The surface this nanobody covers is made of a strand, the loop that follows it and a neighbouring helix, with aromatic rings set among polar and charged side chains. It belongs to a putative glutamate 5-kinase from an unclassified Paenibacillus, and the sequence may be just one domain of that protein. Every structure and binding effect described here is computed, and none has been measured.

The target: MKKQWVSFHSQPQGSITVDEGAETALLTGGKSLLPAGIRGSEGDYHPGDVVEVRNLHQETIGRGVVNYAAWQVQAAAGLSSDEVRQRLDVSRIEVIHRDEWVPM

The starting nanobody: QVQLVESGGGSVQAGGSLRLSCAASGVTSSLAFMGWFRQAPGKQREFVAAISWSRGPTYYADSVKGRFTITRDNAKNTMYLQMDSLKPEDTAVYYCNATPKIWIIGLPPYWGQGTQVTVSS

Predicted structure:
Amino acid sequence: MKKQWVSFHSQPQGSITVDEGAETALLTGGKSLLPAGIRGSEGDYHPGDVVEVRNLHQETIGRGVVNYAAWQVQAAAGLSSDEVRQRLDVSRIEVIHRDEWVPM
Amino acid sequence: QVQLVESGGGSVQAGGSLRLSCAASGVTSSLAFMGWFRQAPGKQREFVAAISWSRGPTYYADSVKGRFTITRDNAKNTMYLQMDSLKPEDTAVYYCNATPKIWIIGLPPYWGQGTQVTVSS
Repeated sequence: MKKQWVSFHSQPQGSITVDEGAETALLTGGKSLLPAGIRGSEGDYHPGDVVEVRNLHQETIGRGVVNYAAWQVQAAAGLSSDEVRQRLDVSRIEVIHRDEWVPM
Repeated sequence: QVQLVESGGGSVQAGGSLRLSCAASGVTSSLAFMGWFRQAPGKQREFVAAISWSRGPTYYADSVKGRFTITRDNAKNTMYLQMDSLKPEDTAVYYCNATPKIWIIGLPPYWGQGTQVTVSS
């Protein structure tokens, strides 16, 4: 099975800052990044771009492929999945899917 | 700071066209995206269109694809929304919105004051 390679061969197009719960889910839980755990963003990235993920101390915890543009991340940050589906026209609720995430 | 001022709203018969403008001022080099949202009476504000402020794709709500075109002129710091084949359902206050390159949750987003578009049958 081929796995998408996002590590050292991609130049990140920005970053997303996540809270402690999302950090734990990404690092230990094999889970996707959801909007509820997002606390900030940097860059003008688009769906399919690679971004760094940082904790609240601005330490890079990994990289992933975003399913959202930066403007969508700003609109969705902190919202529950139900709230996002009501307010935004997004095809996927996961901002970064677990299969497209590489911890660092 | 960035300030946004919309213009170009008005009344038009169904099938007609309007062109909205949003002039941005202040530290516009700090912007990642600009876009349009609209709000009809008694409804939630909904996304209409967005455009990258550097290079990149445009985004449209399904309800306006093929009828509306978003463009930008970075030399004038102005975004445009060309609205063709207008329908009564497009009647709303249209708001210009901007997304900064750097933001944290809790900071207010950049919004214009809105411009009314009315489409009569």

Residues are numbered sequentially along each chain, without an antibody numbering scheme. Each trial alters the nanobody and is compared with the parent sequence, the best design up to that point.

What does Tyr59Ile do? In the nanobody's CDR2, Tyr59 hydrogen-bonds to the target's His46 and rests against Pro47, Ala69 and Trp71. The variant is predicted to bind far more weakly, and cannot be placed reliably on the target. Isoleucine remains hydrophobic, but probably lacks the reach and polar tip this site uses.

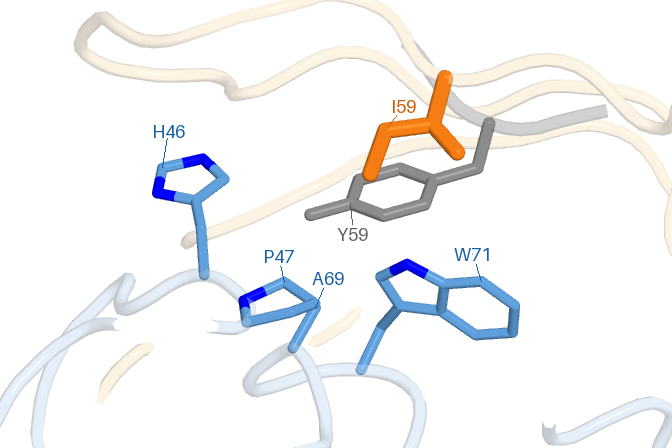
Tyr59Ile, with the old side chain in gray, the new one in orange and the target's His46, Pro47, Ala69 and Trp71 in blue. Dashes in these pictures mark polar contacts in a single prediction; the discussion ignores those that don't recur across predictions.

How does Tyr59Pro fare, replacing the same ring beside the target's His46 and Trp71? Again the design is predicted to bind much more weakly, with no dependable placement. Proline cannot supply tyrosine's hydrogen bond, and it may also distort the backbone.

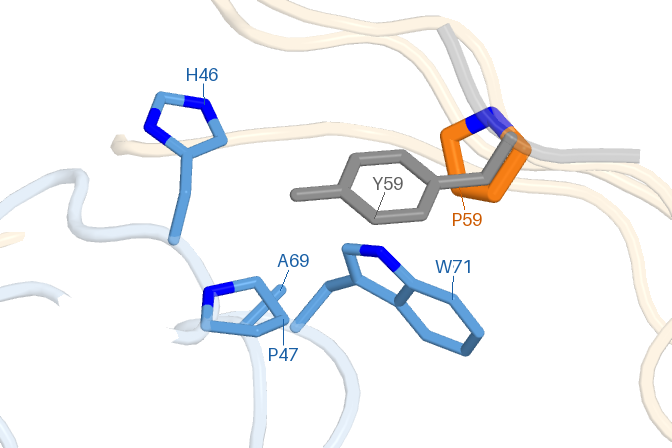
Tyr59Pro beside the target's His46, Pro47, Ala69 and Trp71.

What about Pro57Ile, at a CDR2 residue lying against the target's His46? This variant is predicted to bind more tightly and becomes the parent sequence. Isoleucine touches the same histidine, so the contacts alone don't explain the gain. A branched side chain or a less constrained backbone may fit better.

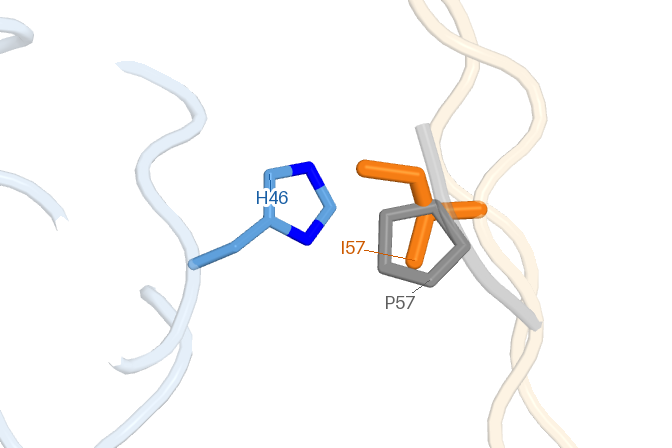
Pro57Ile next to the target's His46.

What happens when Ser54Arg, Thr99Val, Ile104Thr and Pro108Ala come together? Ser54, in CDR2, hydrogen-bonds to the target's Asp44. In CDR3, Thr99 meets the target's Trp71 and Gln74, Ile104 grazes Arg39 and Gly40, and Pro108 has no consistent partner. The combination is predicted to bind more tightly, and all four substitutions carry forward.

Arg54 forms a salt bridge with Asp44, Ala108 makes a backbone hydrogen bond to Gln74, and Val99 and Thr104 keep their predecessors' partners. The nanobody's Trp103, Ile105 and Pro109 also gain contacts with the target's Val73, Ala77 and Gln74, respectively. Charge pairing and a snugger CDR3 could both help, but no single substitution can take the credit.

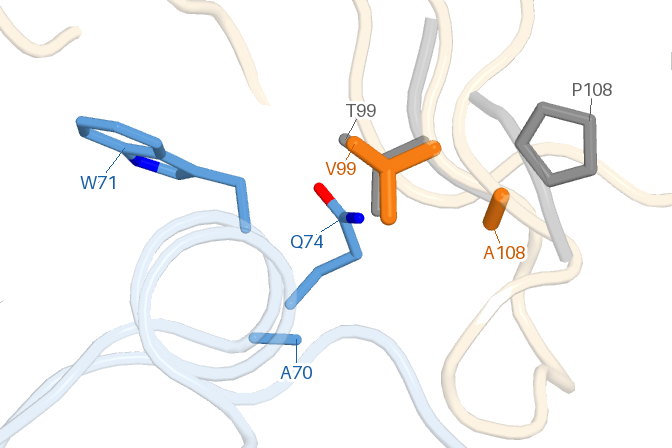
Thr99Val and Pro108Ala with the target's Ala70, Trp71 and Gln74.

How do Phe33Leu, Arg55Lys, Lys101Pro and Ile105Asp work as a set? Phe33, in CDR1, sits against the target's Asp44, His46, Ala69, Ala70 and Trp71, while Arg55 in CDR2 only brushes His46. In CDR3, Lys101 and Ile105 form backbone-to-backbone hydrogen bonds with the target's Gly43 and Arg39, and Ile105 also leans on Arg39 and Ala77. The set is predicted to bind far more weakly, and its position on the target is uncertain. Losing an aromatic ring, putting proline into a hydrogen-bonded backbone and adding charge at a nonpolar contact are all possible causes.

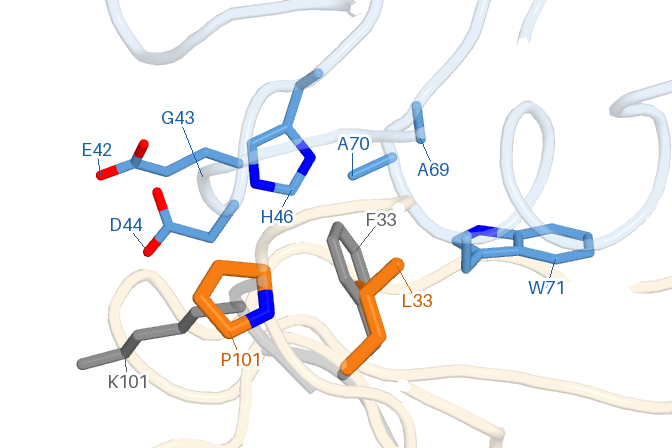
Phe33Leu and Lys101Pro laid onto the parent's pose, with target residues including Gly43, Asp44, His46 and Trp71.

What comes of Tyr59Leu, where tyrosine spans the target's His46, Pro47, Ala69 and Trp71? It is predicted to bind much more weakly. Leucine retains only Trp71, which the nanobody's Phe37 now touches too. Hydrophobic bulk alone seems unable to bridge the target's loop and helix.

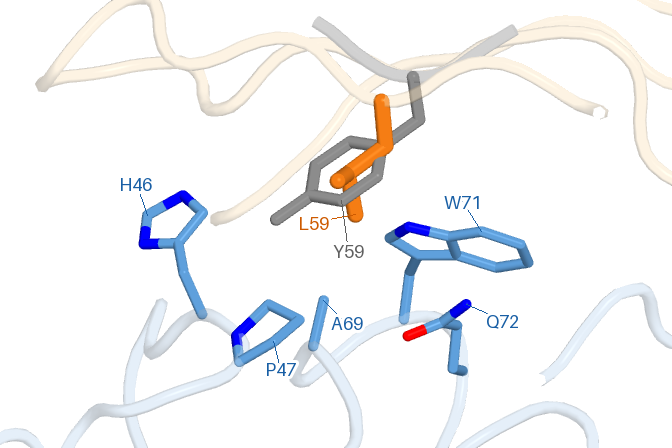
Tyr59Leu among the target's His46, Pro47, Ala69, Trp71 and Gln72.

What if Arg54Ser, Thr104Ile and Ala108Pro restore three starting residues, alongside Pro109Ala? In the parent sequence, Arg54 pairs with the target's Asp44, Thr104 skims Arg39 and Gly40, and both Ala108 and Pro109 engage Gln74. The result is predicted to bind far more weakly. Ser54 trades the salt bridge for a hydrogen bond, Ile104 stays peripheral, Pro108 loses Gln74 and Ala109 hardly reaches it. Either the lost charge pair or the looser hold on the helix could be responsible.

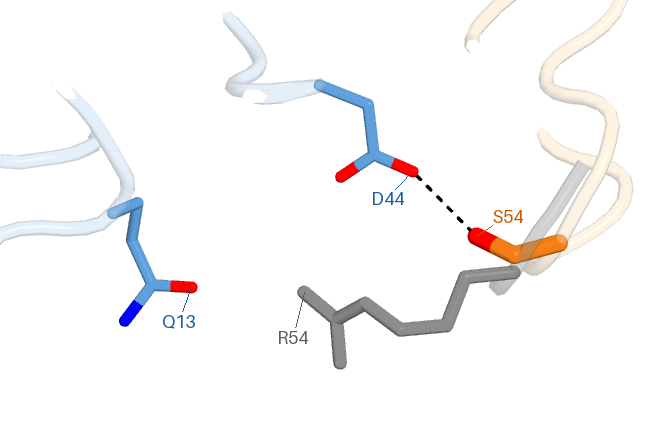
Arg54Ser with the target's Gln13 and Asp44.

What is the effect of Trp53Leu, at a CDR2 residue with no lasting contact with the target? The design is predicted to bind more tightly, making it the new parent sequence. Leucine has no regular partner either, so direct contacts offer no explanation. The smaller residue might influence how the loop settles.

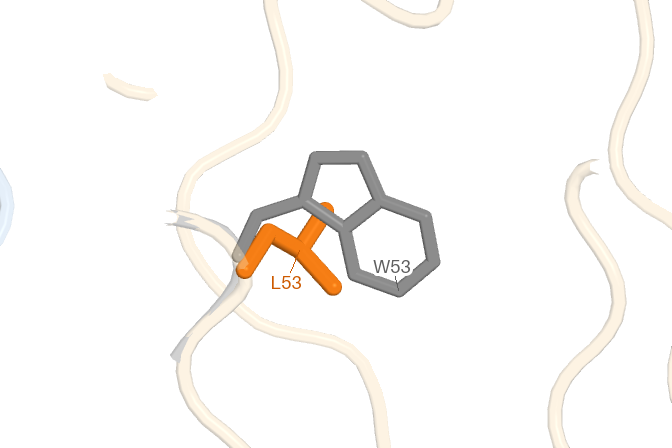
Trp53Leu, with no target residue near enough to draw.

How does Ile102Thr affect the CDR3 position that lies against the target's Glu42? It is predicted to bind about as tightly as before, and is not kept. Threonine preserves the contact, suggesting that this spot accepts a smaller, more polar side chain.

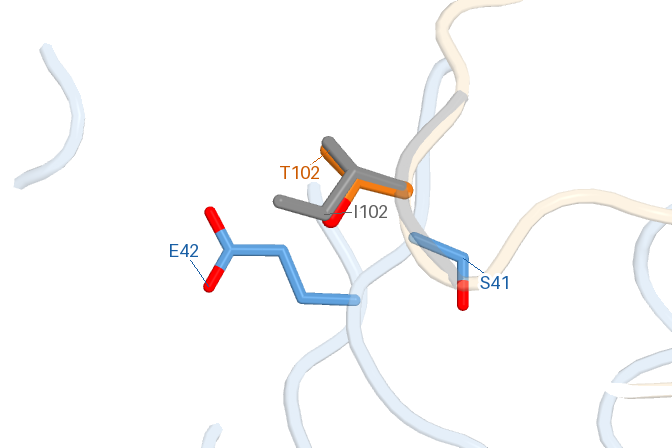
Ile102Thr near the target's Ser41 and Glu42.

And Ile57Val, which shortens a side chain touching the target's His46? Predicted binding is essentially unchanged, so Ile57 stays. Valine still reaches the histidine, and isoleucine's extra carbon appears to add little.

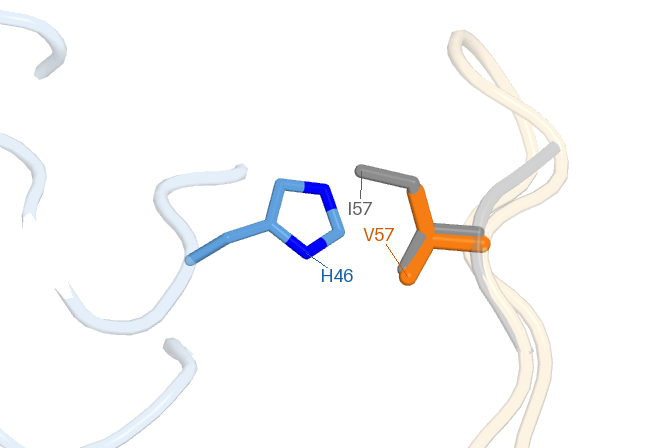
Ile57Val beside the target's His46.

What does Tyr59Lys make of tyrosine's site among the target's His46, Pro47, Ala69 and Trp71? The variant is predicted to bind far more weakly. Of those partners, lysine keeps just Trp71. It has length and a polar end, but a flexible, charged chain is probably a poor stand-in for a flat ring.

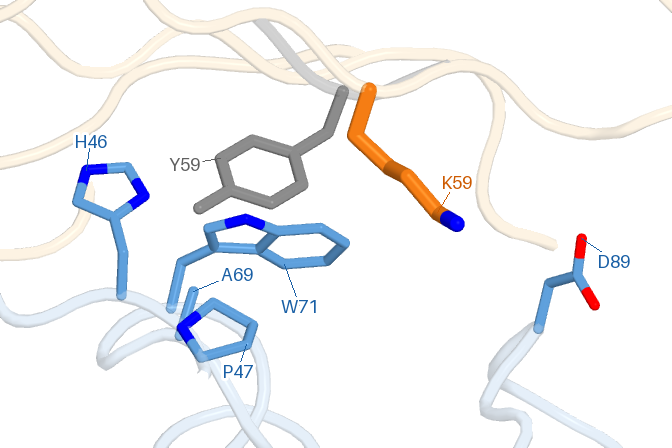
Tyr59Lys with the target's His46, Pro47, Ala69, Trp71 and Asp89.

What follows from Ala32Lys, at a CDR1 residue resting against the target's Asp44? This design is predicted to bind much more weakly, and no trustworthy arrangement of the complex emerges. A positive charge near aspartate looks attractive, but there may be no room for so long a side chain.

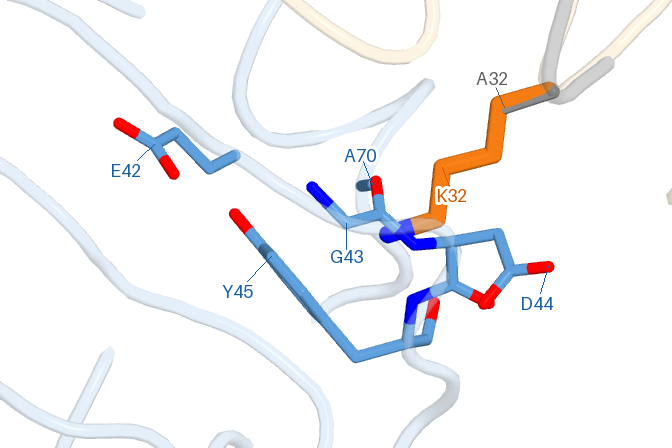
Ala32Lys laid onto the parent's pose, with the target's Glu42, Gly43, Asp44, Tyr45 and Ala70.

How does Tyr59Thr compare, offering a different hydroxyl where tyrosine hydrogen-bonds to the target's His46? It is predicted to bind far more weakly. Threonine touches only Trp71, although the nanobody's Arg54 picks up a hydrogen bond to the target's Gln13. A hydroxyl so close to the backbone presumably cannot reach His46.

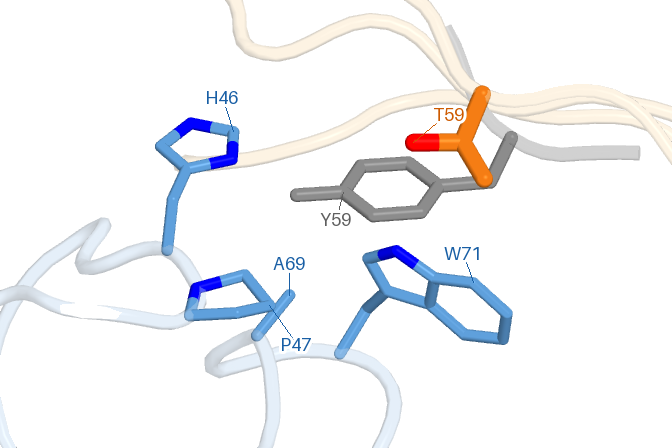
Tyr59Thr facing the target's His46, Pro47, Ala69 and Trp71.

What do Arg55Gly, Tyr59Arg, Val99Ala and Thr104Ser do together? In the current parent sequence, Arg55 lies against the target's His46 and forms a salt bridge with Asp49. Tyr59 holds its usual site, Val99 meets the target's Trp71 and Gln74, and Thr104 lightly touches Arg39 and Gly40. The variant is predicted to bind much more weakly and has no reliable docking position. Losing Tyr59 could be enough, given the earlier trials, though the other substitutions may contribute.

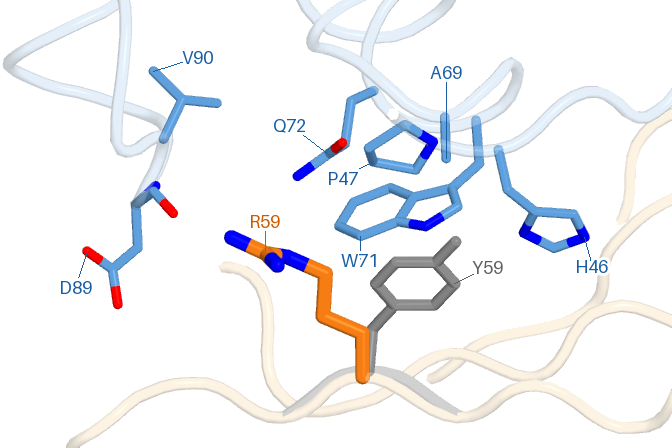
Tyr59Arg laid onto the parent's pose, with target residues including His46, Pro47, Trp71 and Asp89.

What about Ile105Pro? The nanobody's Ile105 shares a backbone hydrogen bond with the target's Arg39, and nestles against that residue and Ala77. With proline, the design is predicted to bind far more weakly. It still touches Arg39, but the hydrogen bond and the Ala77 contact disappear, as does the packing of Val99 against the target's Gln74 and of Trp103 against Ser41. Elsewhere, Arg54 gains a hydrogen bond to the target's Gln13, and Asp62 moves away from the like-charged Asp89. Proline has no backbone NH to donate, which likely unsettles CDR3 along the target's strand.

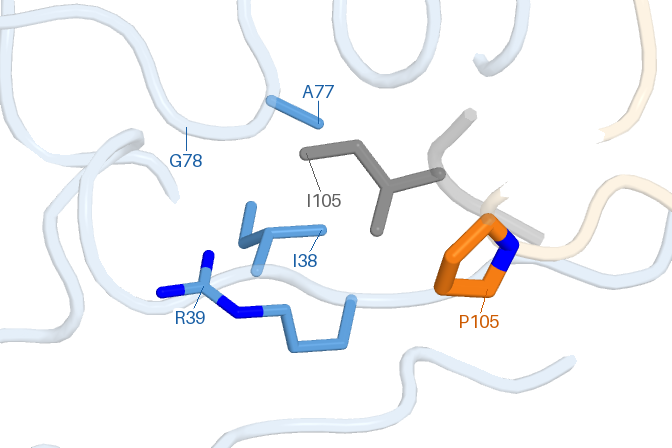
Ile105Pro with the target's Ile38, Arg39, Ala77 and Gly78.

How does the combination of Phe33Leu, Tyr59Phe, Lys101Thr and Ile102Ala turn out? Both aromatic residues touch the target's His46 and Trp71, while Lys101 bonds through its backbone to Gly43 and Ile102 meets Glu42. The design is predicted to bind much more weakly, and its placement is unresolved. The missing ring at 33 or hydroxyl at 59 may matter, but this trial cannot tell us whether Tyr59Phe alone would be tolerated.

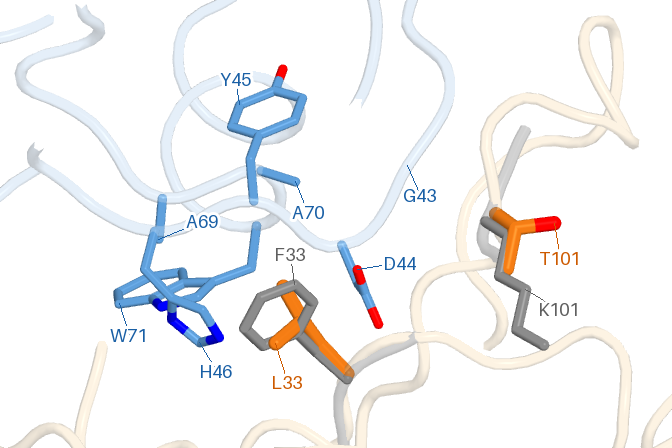
Phe33Leu and Lys101Thr laid onto the parent's pose, with target residues including Gly43, Asp44, His46 and Trp71.

What does Ile102Val change at the contact with the target's Glu42? It is predicted to bind about equally well, and the parent sequence stands. Like threonine, valine maintains the contact, so the exact side chain seems to matter little among these branched residues.

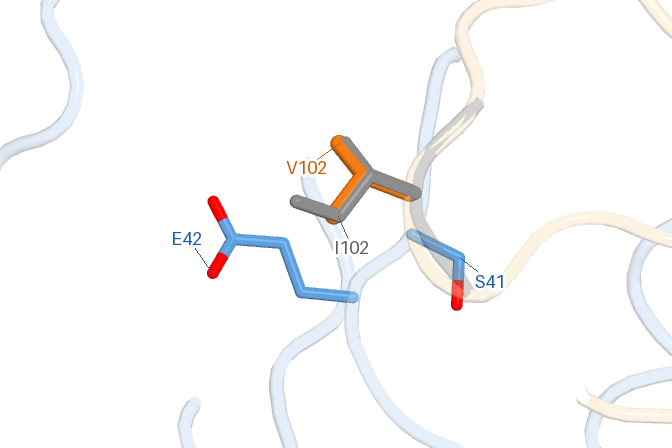
Ile102Val near the target's Ser41 and Glu42.

What is the joint effect of Arg54Ser, Ile57Tyr, Val99Leu and Pro109Ala? Arg54 pairs with the target's Asp44, Ile57 touches His46, Val99 meets Trp71 and Gln74, and Pro109 also rests on Gln74. The variant is predicted to bind far more weakly, with no convincing placement. Arg54Ser and Pro109Ala appeared together in an earlier unfavorable set, but crowding from the larger residues at 57 and 99 is also plausible.

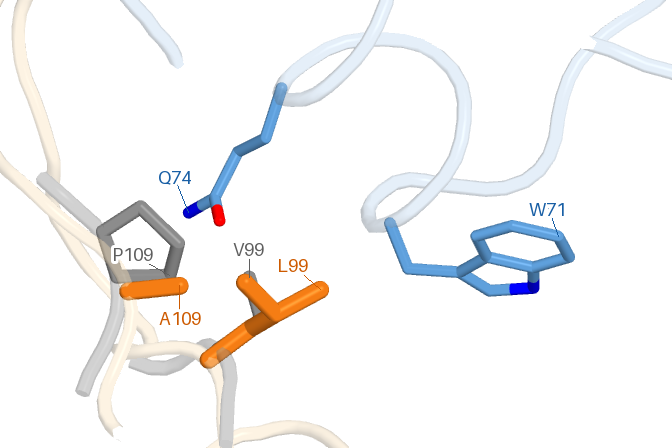
Val99Leu and Pro109Ala laid onto the parent's pose, with the target's Trp71 and Gln74.

The best design overall carries Trp53Leu, Ser54Arg, Pro57Ile, Thr99Val, Ile104Thr and Pro108Ala. It is predicted to bind far more tightly than the starting nanobody, and its interface is modelled with confidence.

Its sequence: QVQLVESGGGSVQAGGSLRLSCAASGVTSSLAFMGWFRQAPGKQREFVAAISLRRGITYYADSVKGRFTITRDNAKNTMYLQMDSLKPEDTAVYYCNAVPKIWTIGLAPYWGQGTQVTVSS

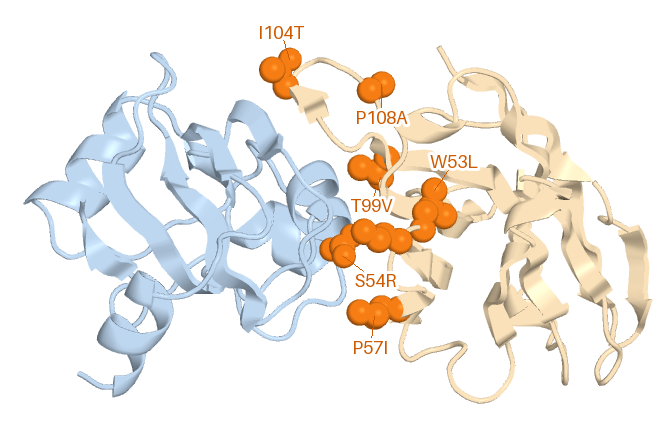
The final complex, with the target in pale blue, the nanobody in pale orange and side chains that differ from the start as orange spheres.

The predictions favor a binder that bridges the target's His46 and Trp71. Tyr59 has the clearest support, with a ring that spans the site and a hydroxyl that can hydrogen-bond to His46. Phe33 covers much of the same patch, though it is never changed alone. Nearby, the favored residues are a small alanine at 32, isoleucine or valine at 57, and leucine over tryptophan at 53. Arginines at 54 and 55 complement the target's Asp44 and Asp49, but their individual contributions are not isolated.

In CDR3, the favored arrangement pairs the backbones of nanobody residues 101, 103 and 105 with the target's Gly43, Ser41 and Arg39. The nonpolar side chains of Val99, Trp103, Ile105 and Pro109 cover the helix and its end, while position 102 accepts isoleucine, valine or threonine. The clearest things to avoid are non-aromatic replacements for Tyr59, lysine at 32 and proline at 105.